# Substitutions in a minibinder against a Streptomyces CAP domain-containing protein

The starting design was a 74-residue minibinder that laid its third strand alongside a strand of the target, a CAP domain-containing protein from Streptomyces. All structures and binding outcomes here were computed, not measured.

Target sequence, possibly a single domain: MVNTERARQGCKPVTVNAKLQAAAQAHSDDMAARNYYEHDTPEGVGPGARMTAAGYHWSTWGENIYKSPKDAQTAMDGWMKSPGHRDNILNCAFKEIGVGINMSANGPWWTQDFGAAS

Starting design: MKREIDVEPESDDAFIVSVRQNDNKDSYTQIRNTKKDIEDREEYVERFIEKLRDNGLSDEEILLVFLKLKELMS

Predicted starting complex, target first:
């Protein structure tokens, strides 16, 4: 899905990175557990710090979050209609991706973490 | 809908360009750079501008990055 849209832009495909995946999943789980919808945790811990803590040594990163879409196509459609979210998906500098999903009753909670390693 | 641009020191030799939309609720991107990226040499500055464009910054946002760098480096 992401790589379909990136191909239309002329970007190379992103590949799944386990460390980005772990960071993205943890953030979706945390947003669900503590019922907040933000990139930074309530403690002020941002996406870059979470990716570093997961062992991903980034030169650049991007993060998209979304609440309420019940499936991946609906989440993707919404992100592509939002200029900022679409810019992350279509950023050709990113090489890797991780996606976190939490299907709790107060959600679902989606996190896309993109990156390029140093 | 305007994005929020910040330039933050990371170390004596490094800084981070941050791009946000709607504070912490939409998209968020950071780009790690060295101070050599912005040395007063045309080739380095051109590469830095190109890097920002590759990451989706508009000409207005790139100008804002340079204004904030000027403040940081003063």
């Amino acid at each position: 899905m992401v790589n379909t849209e990136r191909a239309r832009q002329g970007c190379k495909p992103v590949t799944v990175n386990a460390k980005l995946q772990a960071a993205a999943q943890a953030h979706s789980d945390d947003m669900a557990a503590r019922n907040y919808y933000e990139h930074d945790t309530p403690e002020g811990v941002g996406p870059g710090a979470r990716m570093t803590a997961a062992g991903y040594h980034w030169s650049t990163w991007g993060e998209n979050i979304y609440k309420s879409p019940k499936d991946a196509q609906t989440a993707m459609d919404g992100w592509m209609k939002s200029p900022g979210h679409r810019d992350n998906i279509l950023n050709c500098a990113f090489k890797e991706i991780g996606v976190g999903i939490n299907m709790s009753a107060n959600g679902p909670w989606w996190t896309q973490d993109f990156g390029a390693a140093s | 809908m305007k994005r929020e641009i910040d330039v933050e020191p990371e170390s004596d030799d490094a800084f981070i360009v941050s791009v946000r939309q709607n504070d912490n609720k939409d998209s968020y991107t950071q780009i790690r750079n060295t101070k050599k990226d912005i040395e007063d040499r045309e080739e380095y500055v051109e590469r830095f501008i190109e890097k920002l464009r590759d990451n989706g910054l508009s000409d207005e946002e790139i100008l804002l990055v340079f204004l904030k760098l000027k403040e940081l480096m003063s």

The backbones of binder Tyr28, Gln30 and Arg32 paired with target Glu63, Trp61 and Ser59, respectively. The preceding binder loop met target Glu38, His39 and Asp40. Binder Arg3 formed a salt bridge with target Asp87, and binder Asn55 hydrogen-bonded to target Thr60 and Asn91.

## 1. Positions 21, 26, 31 and 54

Asparagine in place of Gln21, threonine in place of Asp26, arginine in place of Ile31 and lysine in place of Asp54 gave a predicted loss of affinity. Gln21 had hydrogen-bonded to the backbone of target Gly84, and Asp26 had made a backbone hydrogen bond with target His39; the other two only grazed the target. The mutant could not be placed reliably, leaving the cause unresolved.

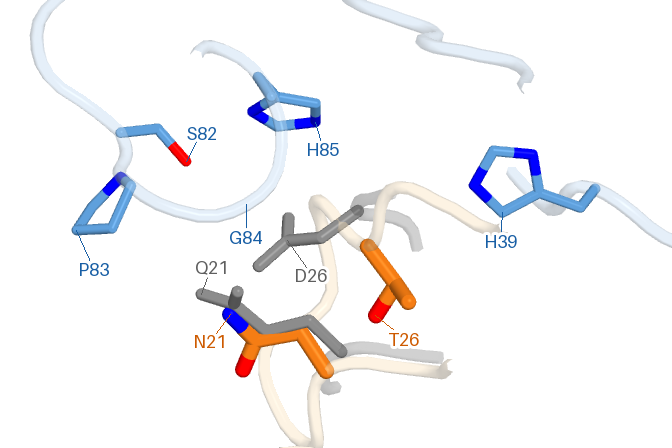
Threonine in place of Asp26 and asparagine in place of Gln21 are overlaid on the earlier pose, with old side chains gray, new ones orange and target residues, including His39 and Gly84, blue. Only one of the repeated predictions is pictured each time, with dashes for its possible hydrogen bonds; only those that persist from model to model count as bonds in the text.

## 2. Positions 20, 25, 26 and 27

With lysine in place of Arg20, valine in place of Lys25, isoleucine in place of Asp26 and methionine in place of Ser27, the mutant was probably a weaker binder than the current lead, still the starting design. Arg20 had formed a salt bridge with target Asp40, and Ser27 had hydrogen-bonded to the backbone of target Gly84. No dependable complex emerged, perhaps because a polar stretch had become hydrophobic.

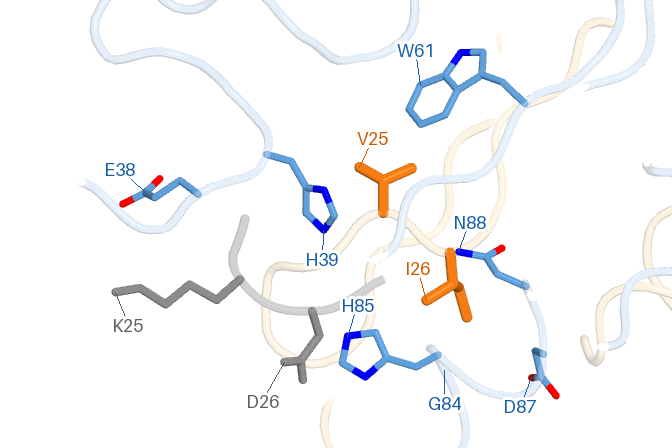
Valine in place of Lys25 and isoleucine in place of Asp26 are overlaid on the earlier pose near target Glu38, His39 and His85.

## 3. Positions 2, 22, 44 and 45

This mutant carried serine in place of Lys2, arginine in place of Asn22, phenylalanine in place of Tyr44 and isoleucine in place of Val45. According to the prediction, it bound better, and it became the current lead. Of these positions, only 22 acquired a contact, a salt bridge with target Glu38. Binder Arg20 also paired with Glu38 and binder Gln21 bonded to target Ser82, while binder Asn24 lost contacts with target residues 38 to 40. A long, positive side chain plausibly suited this acidic loop, although its effect was not isolated.

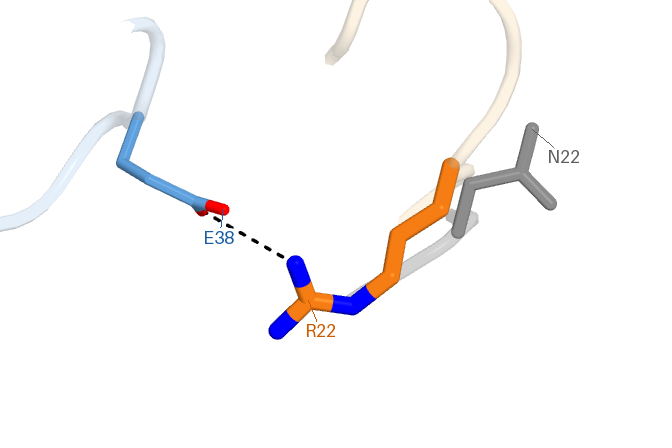
Arginine in place of Asn22 is shown with target Glu38.

## 4. Positions 20, 25, 30 and 54

Isoleucine in place of Arg20, valine in place of Lys25, glycine in place of Gln30 and glutamate in place of Asp54 were expected to lower affinity sharply. Arg20 had paired with target Glu38, Lys25 had rested near target Tyr66 and Trp79, and Gln30 had lain against target Trp58 and Trp61. The mutant found no clear placement. Glycine, which lacks a side chain and tends to destabilize strands, may have contributed.

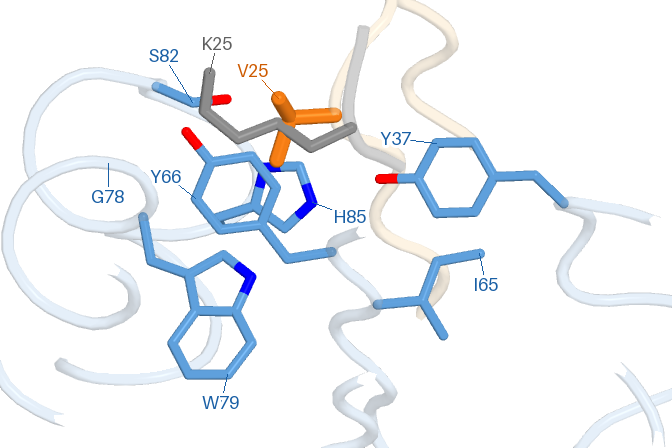
Valine in place of Lys25 is shown with target Tyr66, Trp79 and His85.

## 5. Position 65

Alanine in place of Val65, in the binder's second helix, strongly favored predicted binding and was carried forward. Neither residue touched the target steadily. Elsewhere, binder Asn24, Lys25 and Asp26 gained hydrogen bonds with target Ser82, His39 and Tyr37, respectively, while binder Arg20 lost its salt bridge and Gln21 its hydrogen bonds. The smaller side chain may have acted indirectly, by altering the binder's own packing.

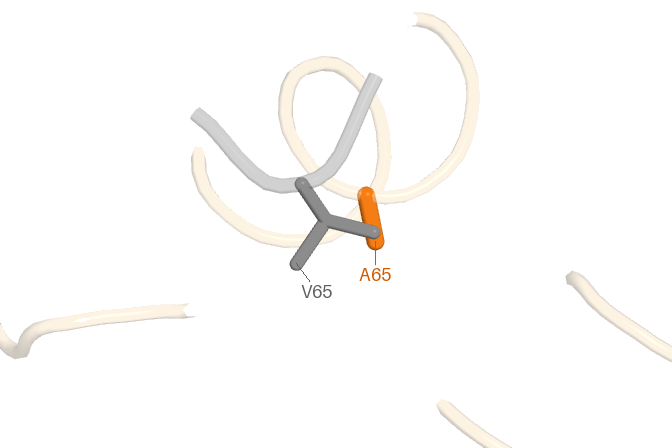
Alanine in place of Val65 is shown with no target residue close enough to draw.

## 6. Positions 27, 28, 29 and 55

A mutant with methionine in place of Ser27, glutamate in place of Tyr28, asparagine in place of Thr29 and glutamate in place of Asn55 was predicted to fall far behind the current lead if tested. Tyr28 had nestled against target His39, Pro47 and Trp61, while Thr29 and Asn55 had bonded to target Asn88 and Asn91. No convincing arrangement remained, and glutamate was probably a poor replacement for an aromatic ring.

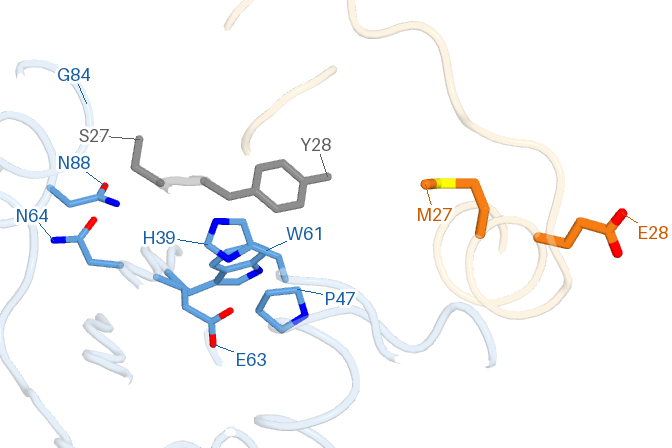
Glutamate in place of Tyr28 and methionine in place of Ser27 are overlaid on the earlier pose near target His39, Pro47 and Trp61.

## 7. Positions 25, 27, 32 and 55

Serine in place of Lys25, lysine in place of Ser27, tryptophan in place of Arg32 and threonine in place of Asn55 gave a large predicted loss of affinity. Lys25 had by now paired with target Glu38, and Arg32 had engaged target Trp58 and Ser59. Disturbing both ends of the paired strand may explain why the binder's position became uncertain.

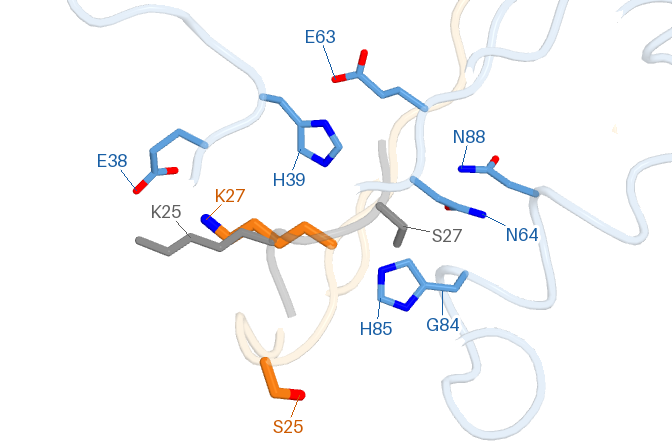
Lysine in place of Ser27 and serine in place of Lys25 are overlaid on the earlier pose near target Glu38, His39 and His85.

## 8. Positions 25, 26, 28 and 32

With arginine in place of Lys25, tyrosine in place of Asp26, arginine in place of Tyr28 and valine in place of Arg32, the mutant was modelled as a much weaker binder than the current lead. Asp26 had fitted against target Tyr37 and His85 and paired with the backbone of target Ile65. The mutant did not dock reliably, possibly through added bulk there or the loss of the ring at position 28.

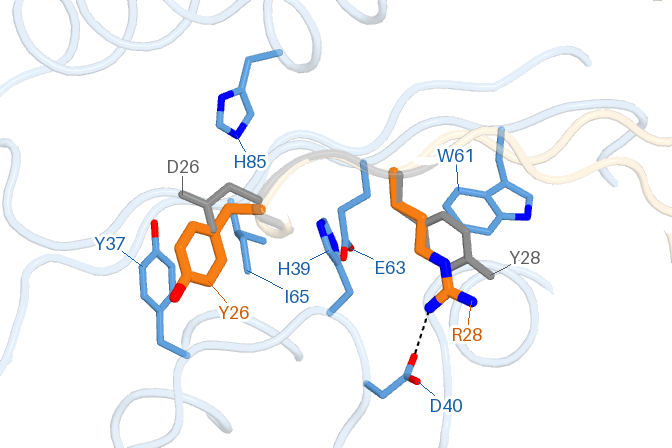
Arginine in place of Tyr28 and tyrosine in place of Asp26 are shown with target Tyr37, His39 and Trp61.

## 9. Position 24

With aspartate in place of Asn24, the mutant was predicted to bind about as well as the current lead, which was retained. Both similarly shaped loop residues hydrogen-bonded to target Ser82, suggesting that charge mattered little here.

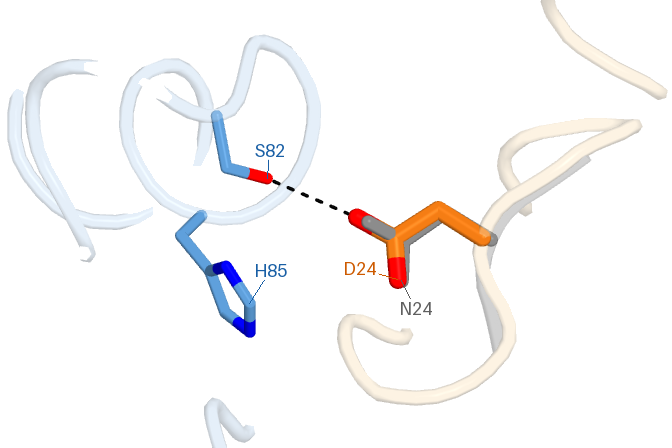
Aspartate in place of Asn24 is shown with target Ser82 and His85.

## 10. Positions 26 and 27

Glutamate in place of Asp26 and phenylalanine in place of Ser27 were expected to lower affinity. Both positions kept their contacts, and Glu26 additionally leaned on target Ile65, although binder Gln21 no longer rested on target Gly84. These small changes did not clearly explain the loss.

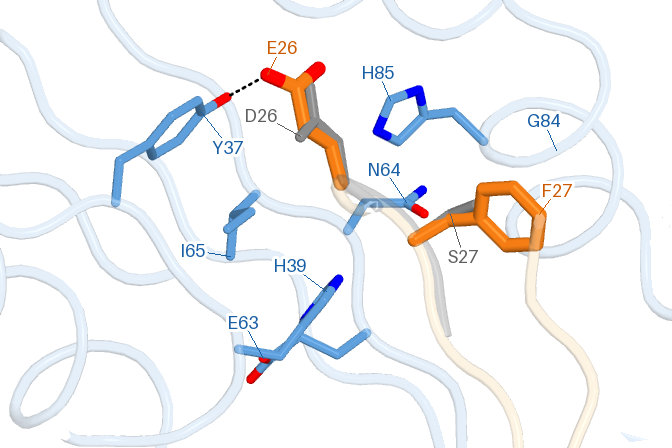
Glutamate in place of Asp26 and phenylalanine in place of Ser27 are shown with target Tyr37, Ile65, Gly84 and His85.

## 11. Positions 3, 26, 28 and 32

Leucine in place of Arg3, methionine in place of Asp26, valine in place of Tyr28 and glutamate in place of Arg32 strongly disfavored predicted binding. No trustworthy complex resulted. Leucine could not reproduce the salt bridge with target Asp87, and valine was probably too short to cover target Pro47 and Trp61.

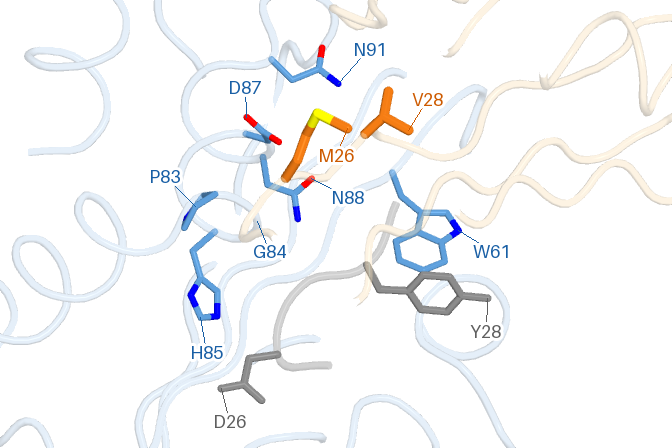
Methionine in place of Asp26 and valine in place of Tyr28 are overlaid on the earlier pose near target Trp61, His85 and Asn88.

## 12. Position 31

Tryptophan in place of Ile31 was predicted to leave the mutant far behind the current lead if tested. Ile31 had only brushed target Ser59 and Thr60, yet this substitution alone left the binding mode undefined. Branched isoleucine favors strands, and the much larger tryptophan may have distorted the third strand or crowded its surroundings.

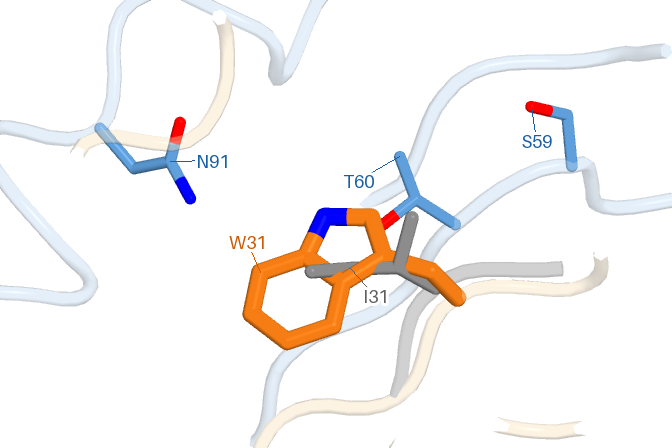
Tryptophan in place of Ile31 is shown with target Ser59, Thr60 and Asn91.

## 13. Positions 24, 27, 28 and 64

Glutamate in place of Asn24, proline in place of Ser27, tryptophan in place of Tyr28 and valine in place of Leu64 produced a steep drop in predicted affinity. Ser27 and Tyr28 had made backbone hydrogen bonds with target His39 and Glu63, whereas Leu64 had no lasting target contact. The mutant lacked a settled position, perhaps because proline, rigid and without an amide hydrogen, disrupted the strand.

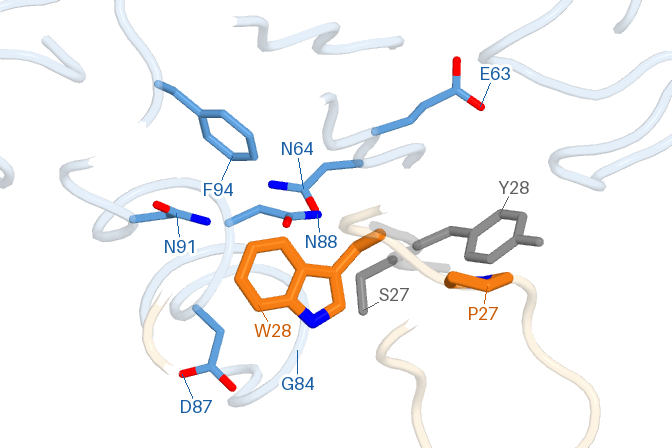
Tryptophan in place of Tyr28 and proline in place of Ser27 are overlaid on the earlier pose near target Glu63, Gly84 and Asn88.

## 14. Positions 26 and 28

With isoleucine in place of Asp26 and lysine in place of Tyr28, the mutant was computed to be a far weaker binder than the current lead. Its placement was unresolved. Isoleucine offered no polar side chain to target Tyr37, and lysine no ring to target Trp61; either could have been responsible.

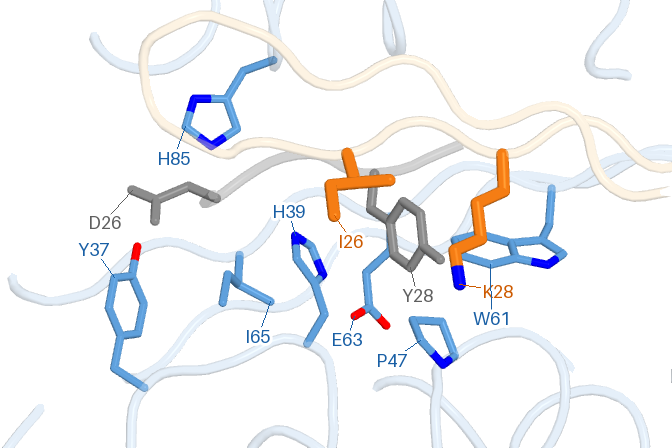
Isoleucine in place of Asp26 and lysine in place of Tyr28 are overlaid on the earlier pose near target Tyr37, Pro47 and Trp61.

## 15. Positions 4 and 23

With isoleucine in place of Glu4 and asparagine in place of Asp23, the mutant bound better according to the prediction and became the current lead. Neither position, in the first strand and a loop respectively, touched the target consistently. Binder Asn24 lost its bond to target Ser82, and binder Gln30 its packing against target Trp58, so the contacts did not explain the gain.

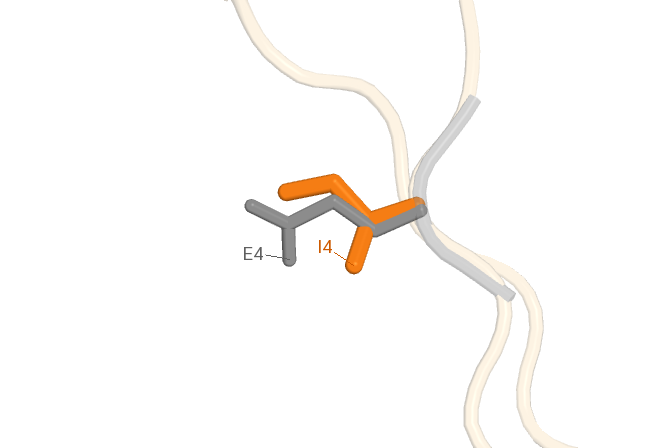
Isoleucine in place of Glu4 is shown with no target residue close enough to draw.

## 16. Positions 1, 24, 40 and 41

In the binder, leucine in place of Met1, aspartate in place of Asn24, serine in place of Asp40 and glutamate in place of Arg41 were expected to raise affinity and were kept. Position 24 merely skimmed target Ser82 before and after, and the others made no stable contact. Binder Asp26 gained a hydrogen bond to target His85, suggesting an indirect effect that could not be assigned to one substitution.

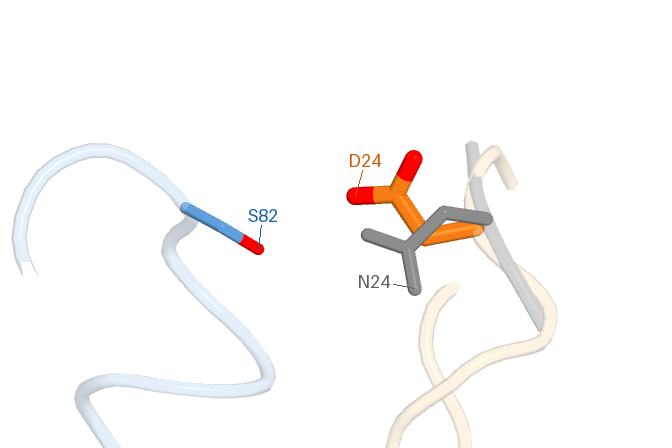
Aspartate in place of Asn24 is shown with target Ser82.

## The final design and the target's preferences

The best design combined the substitutions of mutants 3, 5, 15 and 16. It had a confidently modelled interface and was predicted to bind far better than the start.

Final design: LSRIIDVEPESDDAFIVSVRQRNDKDSYTQIRNTKKDIESEEEFIERFIEKLRDNGLSDEEILLAFLKLKELMS

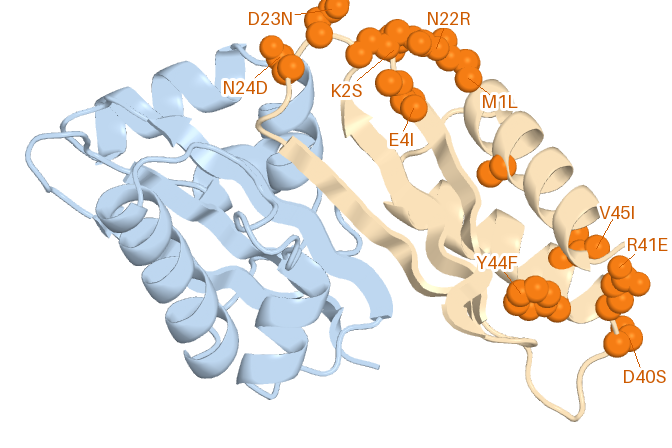
The final complex is shown with the target pale blue, the binder pale orange and side chains that differ from the start as orange spheres.

The predictions favored a binder whose residues 26 to 32 ran along target residues 59 to 65, backbone to backbone. The preferred side chains were aspartate at 26 for target Tyr37 and His85, a small serine at 27 against target Gly84, and an aromatic tyrosine at 28 against target His39, Pro47 and Trp61. Polar Thr29 and Gln30 bonded to target Asn88 and Trp61, and the long Arg32 lay on target Trp58. Around this segment, positive binder Arg3 and Lys25 met target Asp87 and Glu38, and binder Asn55 bonded to target Thr60 and Asn91. These positions were changed only in groups, so their individual needs remained inferences.

The predictions disfavored tryptophan at binder position 31 and every combination that replaced any of residues 25 to 30. They favored preserving that segment and varying positions with little or no initial target contact, most clearly with alanine in place of binder Val65.